Shaping a nanobody against a Bacteroidales START-like protein

The surface our binder covers has two parts. One is a helical face, acidic at one end, hydrophobic in the middle and basic at the other end. Beside it lie strands and loops, where tryptophans sit among polar side chains. This surface belongs to a START-like domain-containing protein from Bacteroidales, and the binder is a nanobody of 112 residues. Every structure and binding outcome here comes from prediction, and none has been measured.

The target sequence: MERKQFQKEYPLKNVSRTALWRLISMPGGLTEWFCDKVTVDHDFYTFTWNGNQQTAKLITKHQDERIKFQWEEDEGTKHFFEMSIAKLELTGMVELIVKDVADTDDVDDSIVLWDSLIERLKRKLGLN

The starting nanobody: EVQLVESGGGLVQAGGSLRLSCVASGIINGLAFVAWYRQPPGNERDWVATIFSSDNIYADSVKGRFTVSRDNAKNTLYLQMNSLEPEDTATYYCWDARRSIWGQGTLVTVSS

In silico complex, binder last:
Amino acid sequence: MERKQFQKEYPLKNVSRTALWRLISMPGGLTEWFCDKVTVDHDFYTFTWNGNQQTAKLITKHQDERIKFQWEEDEGTKHFFEMSIAKLELTGMVELIVKDVADTDDVDDSIVLWDSLIERLKRKLGLN
Amino acid sequence: EVQLVESGGGLVQAGGSLRLSCVASGIINGLAFVAWYRQPPGNERDWVATIFSSDNIYADSVKGRFTVSRDNAKNTLYLQMNSLEPEDTATYYCWDARRSIWGQGTLVTVSS
Repeated sequence: MERKQFQKEYPLKNVSRTALWRLISMPGGLTEWFCDKVTVDHDFYTFTWNGNQQTAKLITKHQDERIKFQWEEDEGTKHFFEMSIAKLELTGMVELIVKDVADTDDVDDSIVLWDSLIERLKRKLGLN
Repeated sequence: EVQLVESGGGLVQAGGSLRLSCVASGIINGLAFVAWYRQPPGNERDWVATIFSSDNIYADSVKGRFTVSRDNAKNTLYLQMNSLEPEDTATYYCWDARRSIWGQGTLVTVSS
């Protein structure tokens, strides 16, 4: 099955770059919205969903800017997931940019799943 | 090889309830990043719910009526559907997004 990269942008009203960075980069922040638990051993982040664990290697971390991971099962491929923070020049809003990979036929379903996760993130930030 | 199998679908009258199951088989422990979707006849798939240990997330159309839960010992995800309406008629799927695995689906028909 062919895998495709996709990107989704989420403009966030009234959010500081620093507050968003904590939620997307730190174990304590990620457990508020993205998953149930995160443990870190060197560059390996083990995420828990519903009692089941998946481990990713941290590939890139630029403070207040972006964080990029590769799942262990994707080792040796160009498949990553990444979250980054940008500032929209026209509105001054902070924007969360998600890049991920899915089978070509599942990209739309993956985006909807990310939308549900970002709704959880917005609730943690006190947004509507 | 990991497979997802849904069950529990059937015919039910409006106002009724059904409980769907999604069982993972294979050598990999449990379901990781799993959600329920549904496909009404002749329409595209719609997201229904995403399960976490707590604070599950639901589509607006099912909030208050549907509840997800999990039995880790059985590698099973559940969808409890209450107060069913004819518009809930669909084939219901579970999806493991990380593994890109869909179940075969279980048909739910809600008669008026």

Numbering runs sequentially along each chain, without an antibody scheme. We refer to binder residues by position, so a name such as W49 always means a target residue. Each step edits the parent, the best design so far.

We begin in CDR3, with W to N at position 95 and R to Y at position 98. The tryptophan rests against D106, D109 and S110, while the arginine hydrogen-bonds to Q54 and forms a salt bridge with E73. Is this pair expected to enhance affinity or reduce it? It is expected to reduce it. The tyrosine keeps the bond to Q54 and reaches W71, but the asparagine finds no lasting partner. Losing a broad ring against the helix may be the cost, though the salt bridge goes too.

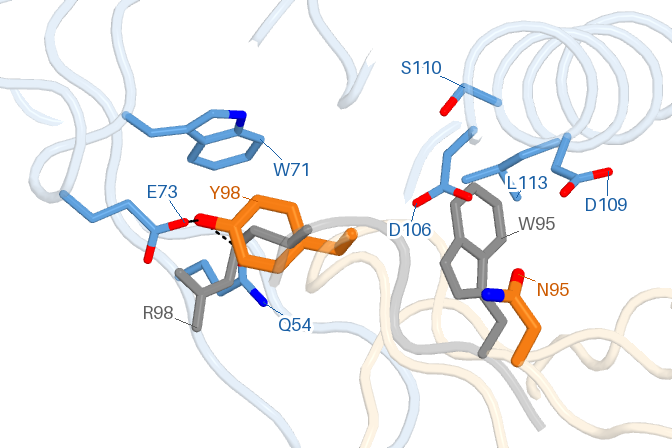
W to N at position 95 and R to Y at position 98, near Q54, E73 and D109, with old side chains gray, new ones orange and target residues blue. Throughout, dashed lines are the polar contacts of just the one model drawn; a bond that most other predictions lack is treated as absent in the text.

Now take CDR1, with L to I at position 31 and F to L at position 33. The backbone at 31 hydrogen-bonds to N52, and the phenylalanine lies against W49, L113 and L117. What's the verdict? Favourable: predicted binding improves, and this becomes the parent. The bond to N52 persists, and the new leucine holds W49 and L113 while letting go of L117. A smaller hydrophobic side chain may fit more comfortably here, but either edit could be responsible.

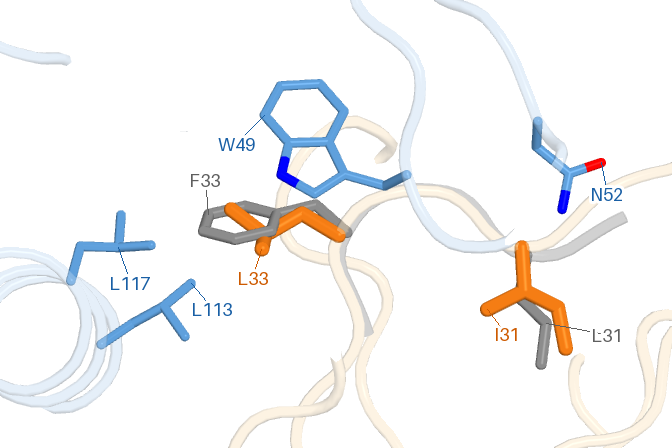
L to I at position 31 and F to L at position 33, with W49, N52, L113 and L117.

In CDR2, consider I to P at position 51 and N to F at position 56. The isoleucine's backbone bonds to N50, and the asparagine only grazes R123. Do these edits make the binder less effective? Yes, far less in the prediction, which no longer settles on a reliable complex. Proline restricts the backbone and lacks an amide hydrogen, so it may disrupt the approach to N50, although the phenylalanine could share the blame.

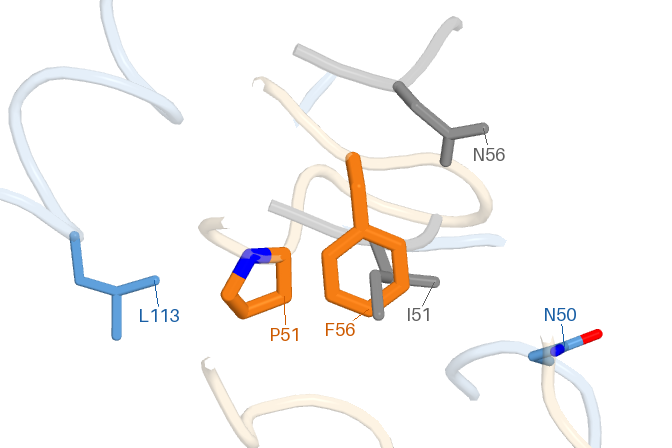
I to P at position 51 and N to F at position 56, with N50 and L113.

Assume we introduce V to W at position 34 in CDR1 and S to D at position 100 in CDR3. The valine has no regular target contact, and the serine just brushes D103. Is binding predicted to drop? Yes, sharply. The aspartate sits against D106 and near D103, where like charges probably repel. The tryptophan makes no lasting contact, so any harm it does may come from crowding within the nanobody.

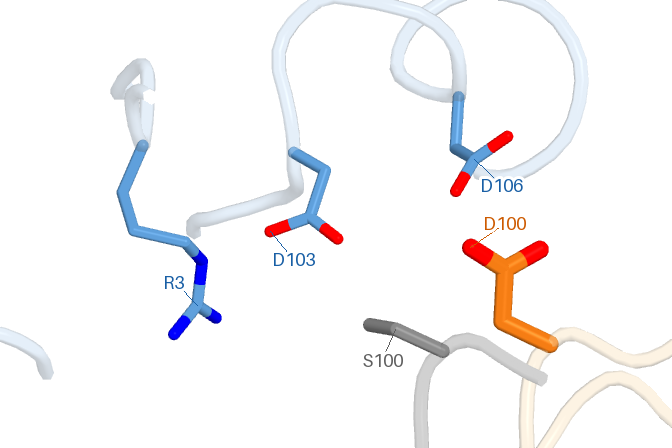
S to D at position 100, with R3, D103 and D106.

Next come I to N at position 31, whose backbone bonds to N52, and F to V at position 52, where a CDR2 ring meets W49, L117 and R120. Is binding diminished in this variant? Yes, as modelled. The asparagine scarcely reaches N52, and the valine touches C35 and R120 but gives up W49 and L117. Neighbouring hydrogen bonds to N50 and D36 also go. Valine may be too short for this site, though both edits lose contact.

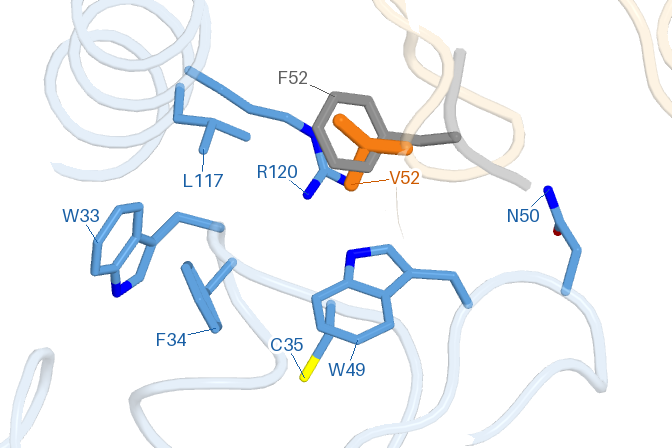
F to V at position 52, with C35, W49, L117 and R120.

Try I to S at position 51, with its backbone bond to N50, and A to L at position 97, a CDR3 residue hardly touching L113. What would you predict for target engagement? Probably much weaker engagement. The leucine gains packing against W49 and L113, while the serine loses the bond to N50. Perhaps the isoleucine braces CDR2, or perhaps the leucine crowds the interface. Added hydrophobic contact does not guarantee a better design.

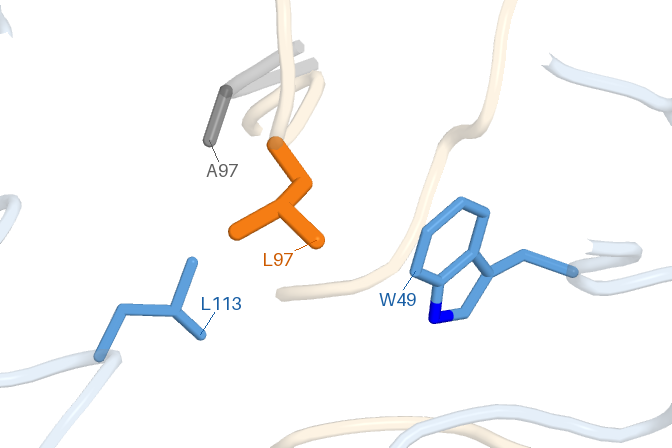
A to L at position 97, with W49 and L113.

Here is a lone edit, F to T at position 52, replacing the ring that lies against W49, L117 and R120. Should we expect it to enhance affinity or reduce it? The expectation is a large reduction, with no dependable placement of the binder. This time we can assign the effect to one position. Threonine is probably too small and polar to cover this hydrophobic patch.

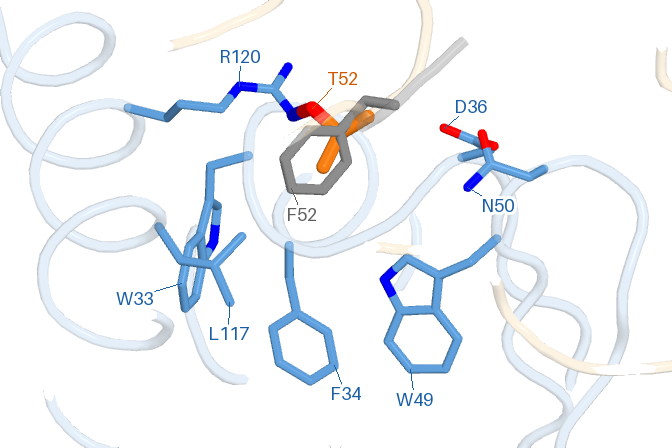
F to T at position 52, with W49, L117 and R120.

What's the verdict on S to K at position 100, where the serine lightly touches D103? Neutral. Predicted binding is about the same, and we keep the parent. The lysine forms a salt bridge with E73 but also approaches the positive R3, so attraction and repulsion may roughly cancel.

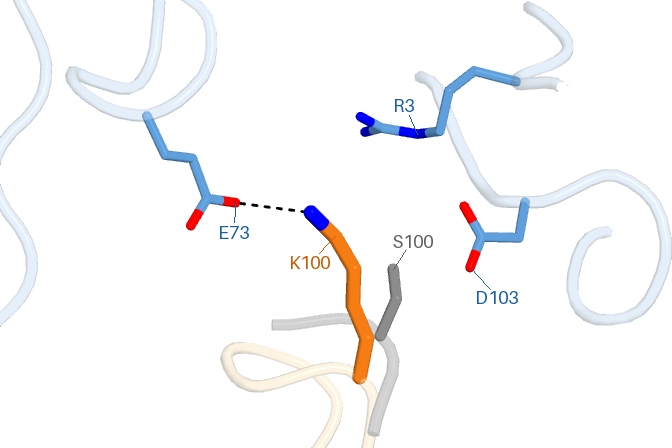
S to K at position 100, with R3, E73 and D103.

The next step pairs L to Q at position 33 with I to S at position 51. The leucine sits against W49 and L113, and the isoleucine's backbone bonds to N50. Does this render the binder less effective? Yes, it is predicted to bind less well. The glutamine keeps W49 but loses L113, and the serine only skims N50. A polar amide plausibly suits L113 poorly, although we cannot separate that from the change in CDR2.

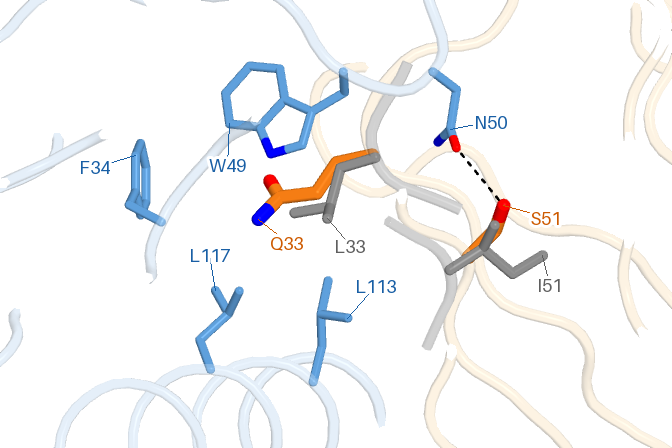
L to Q at position 33 and I to S at position 51, with W49, N50 and L113.

Suppose we make R to N at position 98. In this parent, the arginine lies along W49, Q54 and W71 and pairs with the target's D100. Is binding predicted to drop? No, it is predicted to rise, and we carry the edit forward. The asparagine hydrogen-bonds to Q54 and still touches W71, while the binder's arginine at 99 gains a salt bridge with E73. A compact amide may suit Q54 and leave its neighbour room to reach that acid.

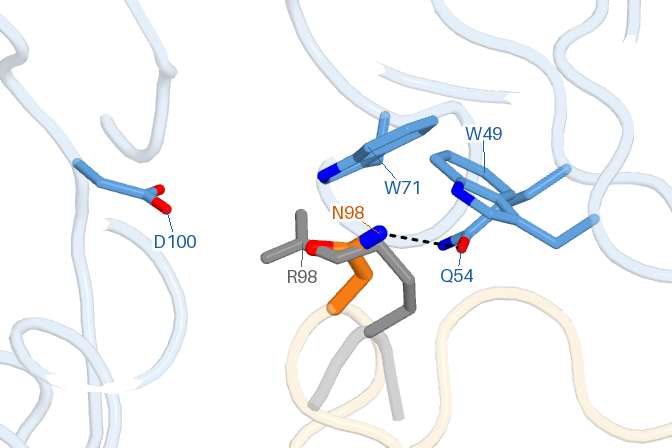
R to N at position 98, with the target's W49, Q54, W71 and D100.

Back in CDR2, we have S to H at position 53 and I to K at position 57. The serine nestles against D36, hydrogen-bonding to it and, through the backbone, to N50. The isoleucine covers S116 and R120. Is binding diminished? Yes, predicted binding falls greatly, and no trustworthy arrangement emerges. Histidine may be too bulky beside D36, and lysine may be repelled by R120.

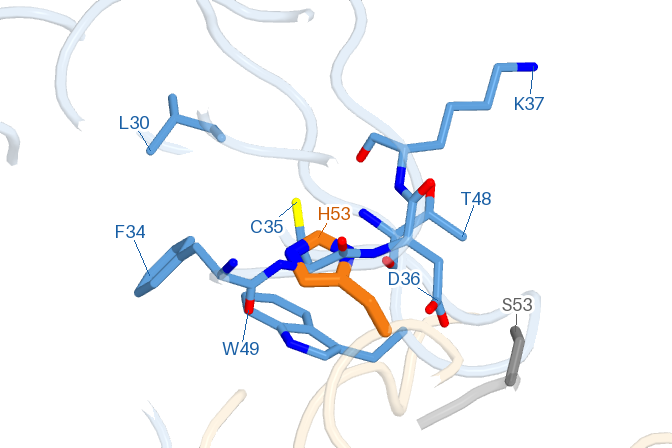
S to H at position 53, with the variant laid onto the parent's pose near C35, D36 and W49.

Now consider A to F at position 35, where a CDR1 alanine only just reaches L113. What follows for engagement? It is probably far weaker. The ring does meet V112 and L113, but the binder shifts, and its framework arginine at 45 loses the salt bridges to D106 and D109. The likely reading is that the ring cannot fit without displacing the nanobody.

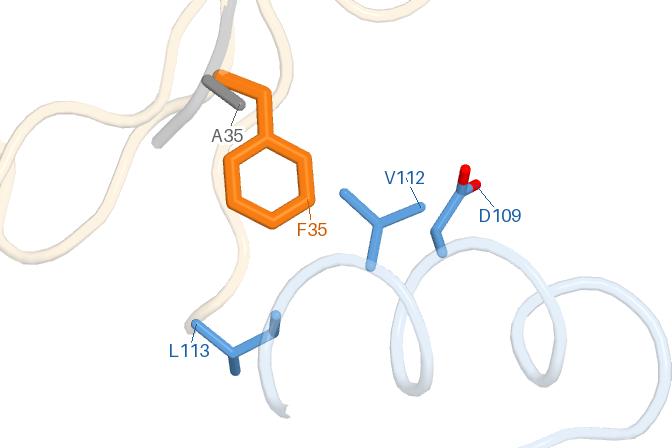
A to F at position 35, with the parent laid onto the new pose near D109, V112 and L113.

Take A to G at position 32 in CDR1 and S to T at position 54 in CDR2. The alanine touches W49, and the serine's backbone bonds to R120. Are these edits expected to enhance affinity or reduce it? They are expected to enhance it, and both join the parent. The threonine keeps the bond to R120, while the backbone at 31 and 32 gains hydrogen bonds to W49 and N50. Glycine may let the loop draw closer, though the step does not isolate it.

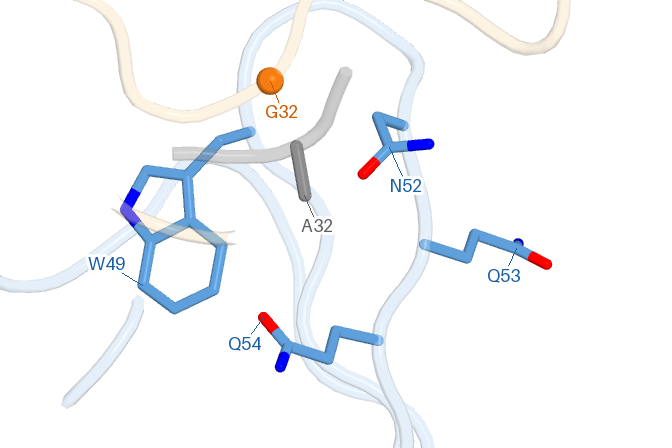
A to G at position 32, with W49, N52, Q53 and Q54.

Next we have S to A at position 53, whose hydroxyl bonds to D36, and R to H at position 99, a CDR3 residue that now merely grazes N52. What's the verdict? Unfavourable, with weaker predicted binding. The alanine retains its packing and backbone bond with D36 but has no hydroxyl to offer, and the histidine finds no stable partner. The missing side-chain bond may matter, as may the loss of a positive charge.

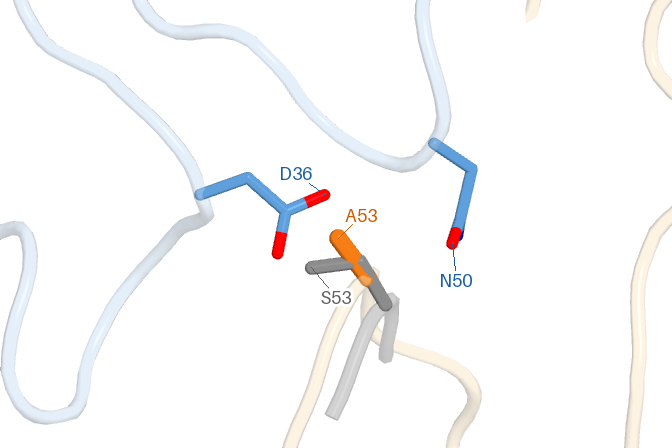
S to A at position 53, with D36 and N50.

Consider I to T at position 28, a CDR1 site with no lasting target contact, and F to I at position 52, whose ring meets W49, L117 and R120. Is the binder rendered less effective? No, it is predicted to be more effective, and becomes the parent. The threonine stays clear of the target. The new isoleucine fits against C35, L117 and R120 and bonds backbone to backbone with N50, while CDR1 trades its backbone bonds to W49 and N50 for bonds to N52 and Q53. Isoleucine may preserve hydrophobic cover while letting the backbones pair, although an indirect effect from position 28 remains possible.

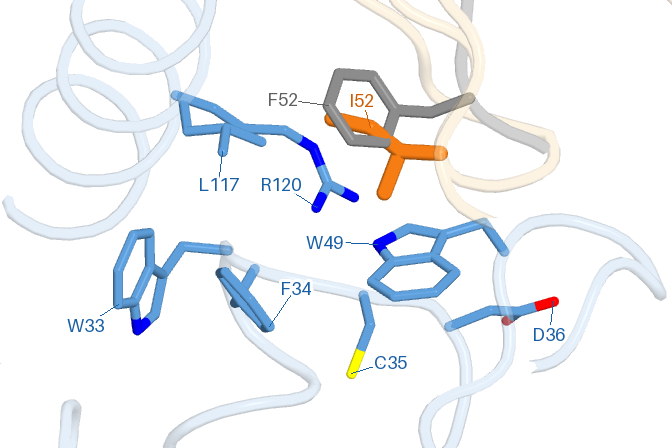
F to I at position 52, with C35, W49, L117 and R120.

Assume we follow with I to Y at position 52, replacing that isoleucine against C35, L117 and R120. Is binding predicted to drop? Yes, it is. The tyrosine trades C35 for W49 and keeps L117 and R120. It still bonds to N50, but no longer backbone to backbone. The larger, more polar ring seems to fit less well.

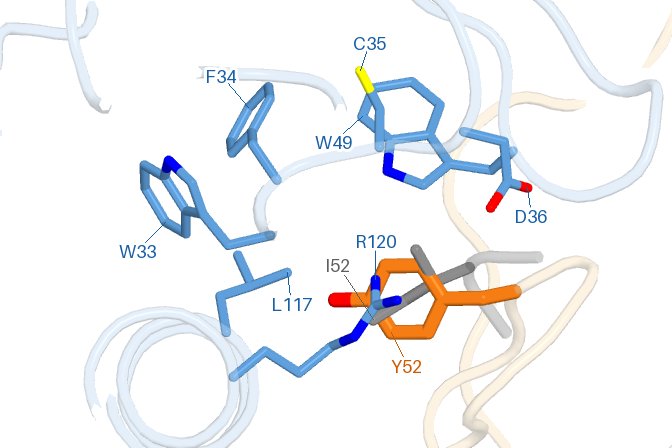
I to Y at position 52, with C35, W49, L117 and R120.

Now take L to G at position 33 and S to Y at position 53. The leucine contacts W49 and L113, and the serine rests against D36. Is binding diminished in this variant? Yes, severely in the prediction, which cannot place the binder with any certainty. Glycine presumably strips away hydrophobic packing, and tyrosine may crowd D36.

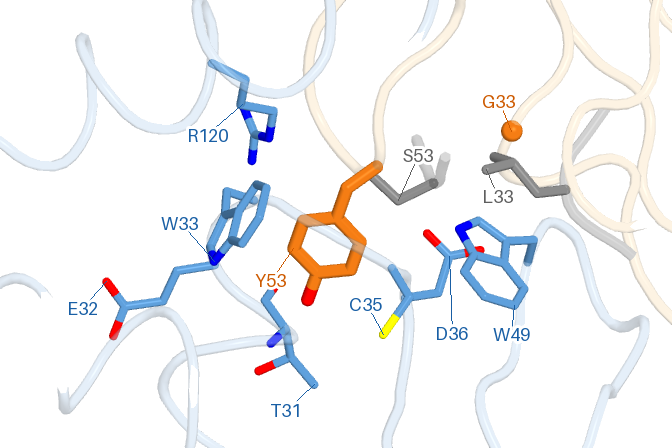
L to G at position 33 and S to Y at position 53, with the target's C35, D36 and W49.

The best design is therefore the parent we now hold, with T at position 28, I at 31, G at 32, L at 33, I at 52, T at 54 and N at 98. It is predicted to bind far better than the starting nanobody, and its interface is modelled with confidence.

Its sequence: EVQLVESGGGLVQAGGSLRLSCVASGITNGIGLVAWYRQPPGNERDWVATIISTDNIYADSVKGRFTVSRDNAKNTLYLQMNSLEPEDTATYYCWDANRSIWGQGTLVTVSS

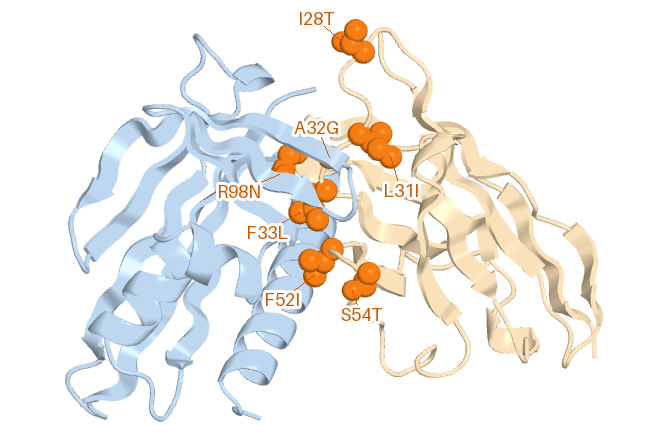
The final complex, with the target pale blue, the binder pale orange and side chains that differ from the start as orange spheres.

So what does this target want? Across W49, L113 and L117, the predictions favour medium-sized hydrophobic side chains, with leucine at position 33 and isoleucine at 52. Along the strands and loops they favour a close approach, with glycine at 32, backbone hydrogen bonds from CDR1 and CDR2, serine at 53 beside D36 and asparagine at 98 beside W71. Arginines at 70 and 99 add bonds to the N50 loop and E73.

On the helix, the modelled interface rests on tyrosine at 37, arginine at 45 and tryptophans at 95 and 102 around D106 and D109. Tryptophan at 47, threonine at 50 and isoleucine at 57 continue along it, and aspartate at 55 pairs with R120. Most of these were never varied, so their support is mainly structural.

And what should we avoid? The clearest warnings, from single edits, are a bulky ring at 35 and threonine or tyrosine at 52. Paired edits argue more tentatively against an acid at 100, a polar or absent side chain at 33, and replacing the isoleucine at 51, the serine at 53 or the tryptophan at 95. Overall, the predictions favour side chains that cover the hydrophobic patch while leaving the backbone and the charged residues within reach of their partners.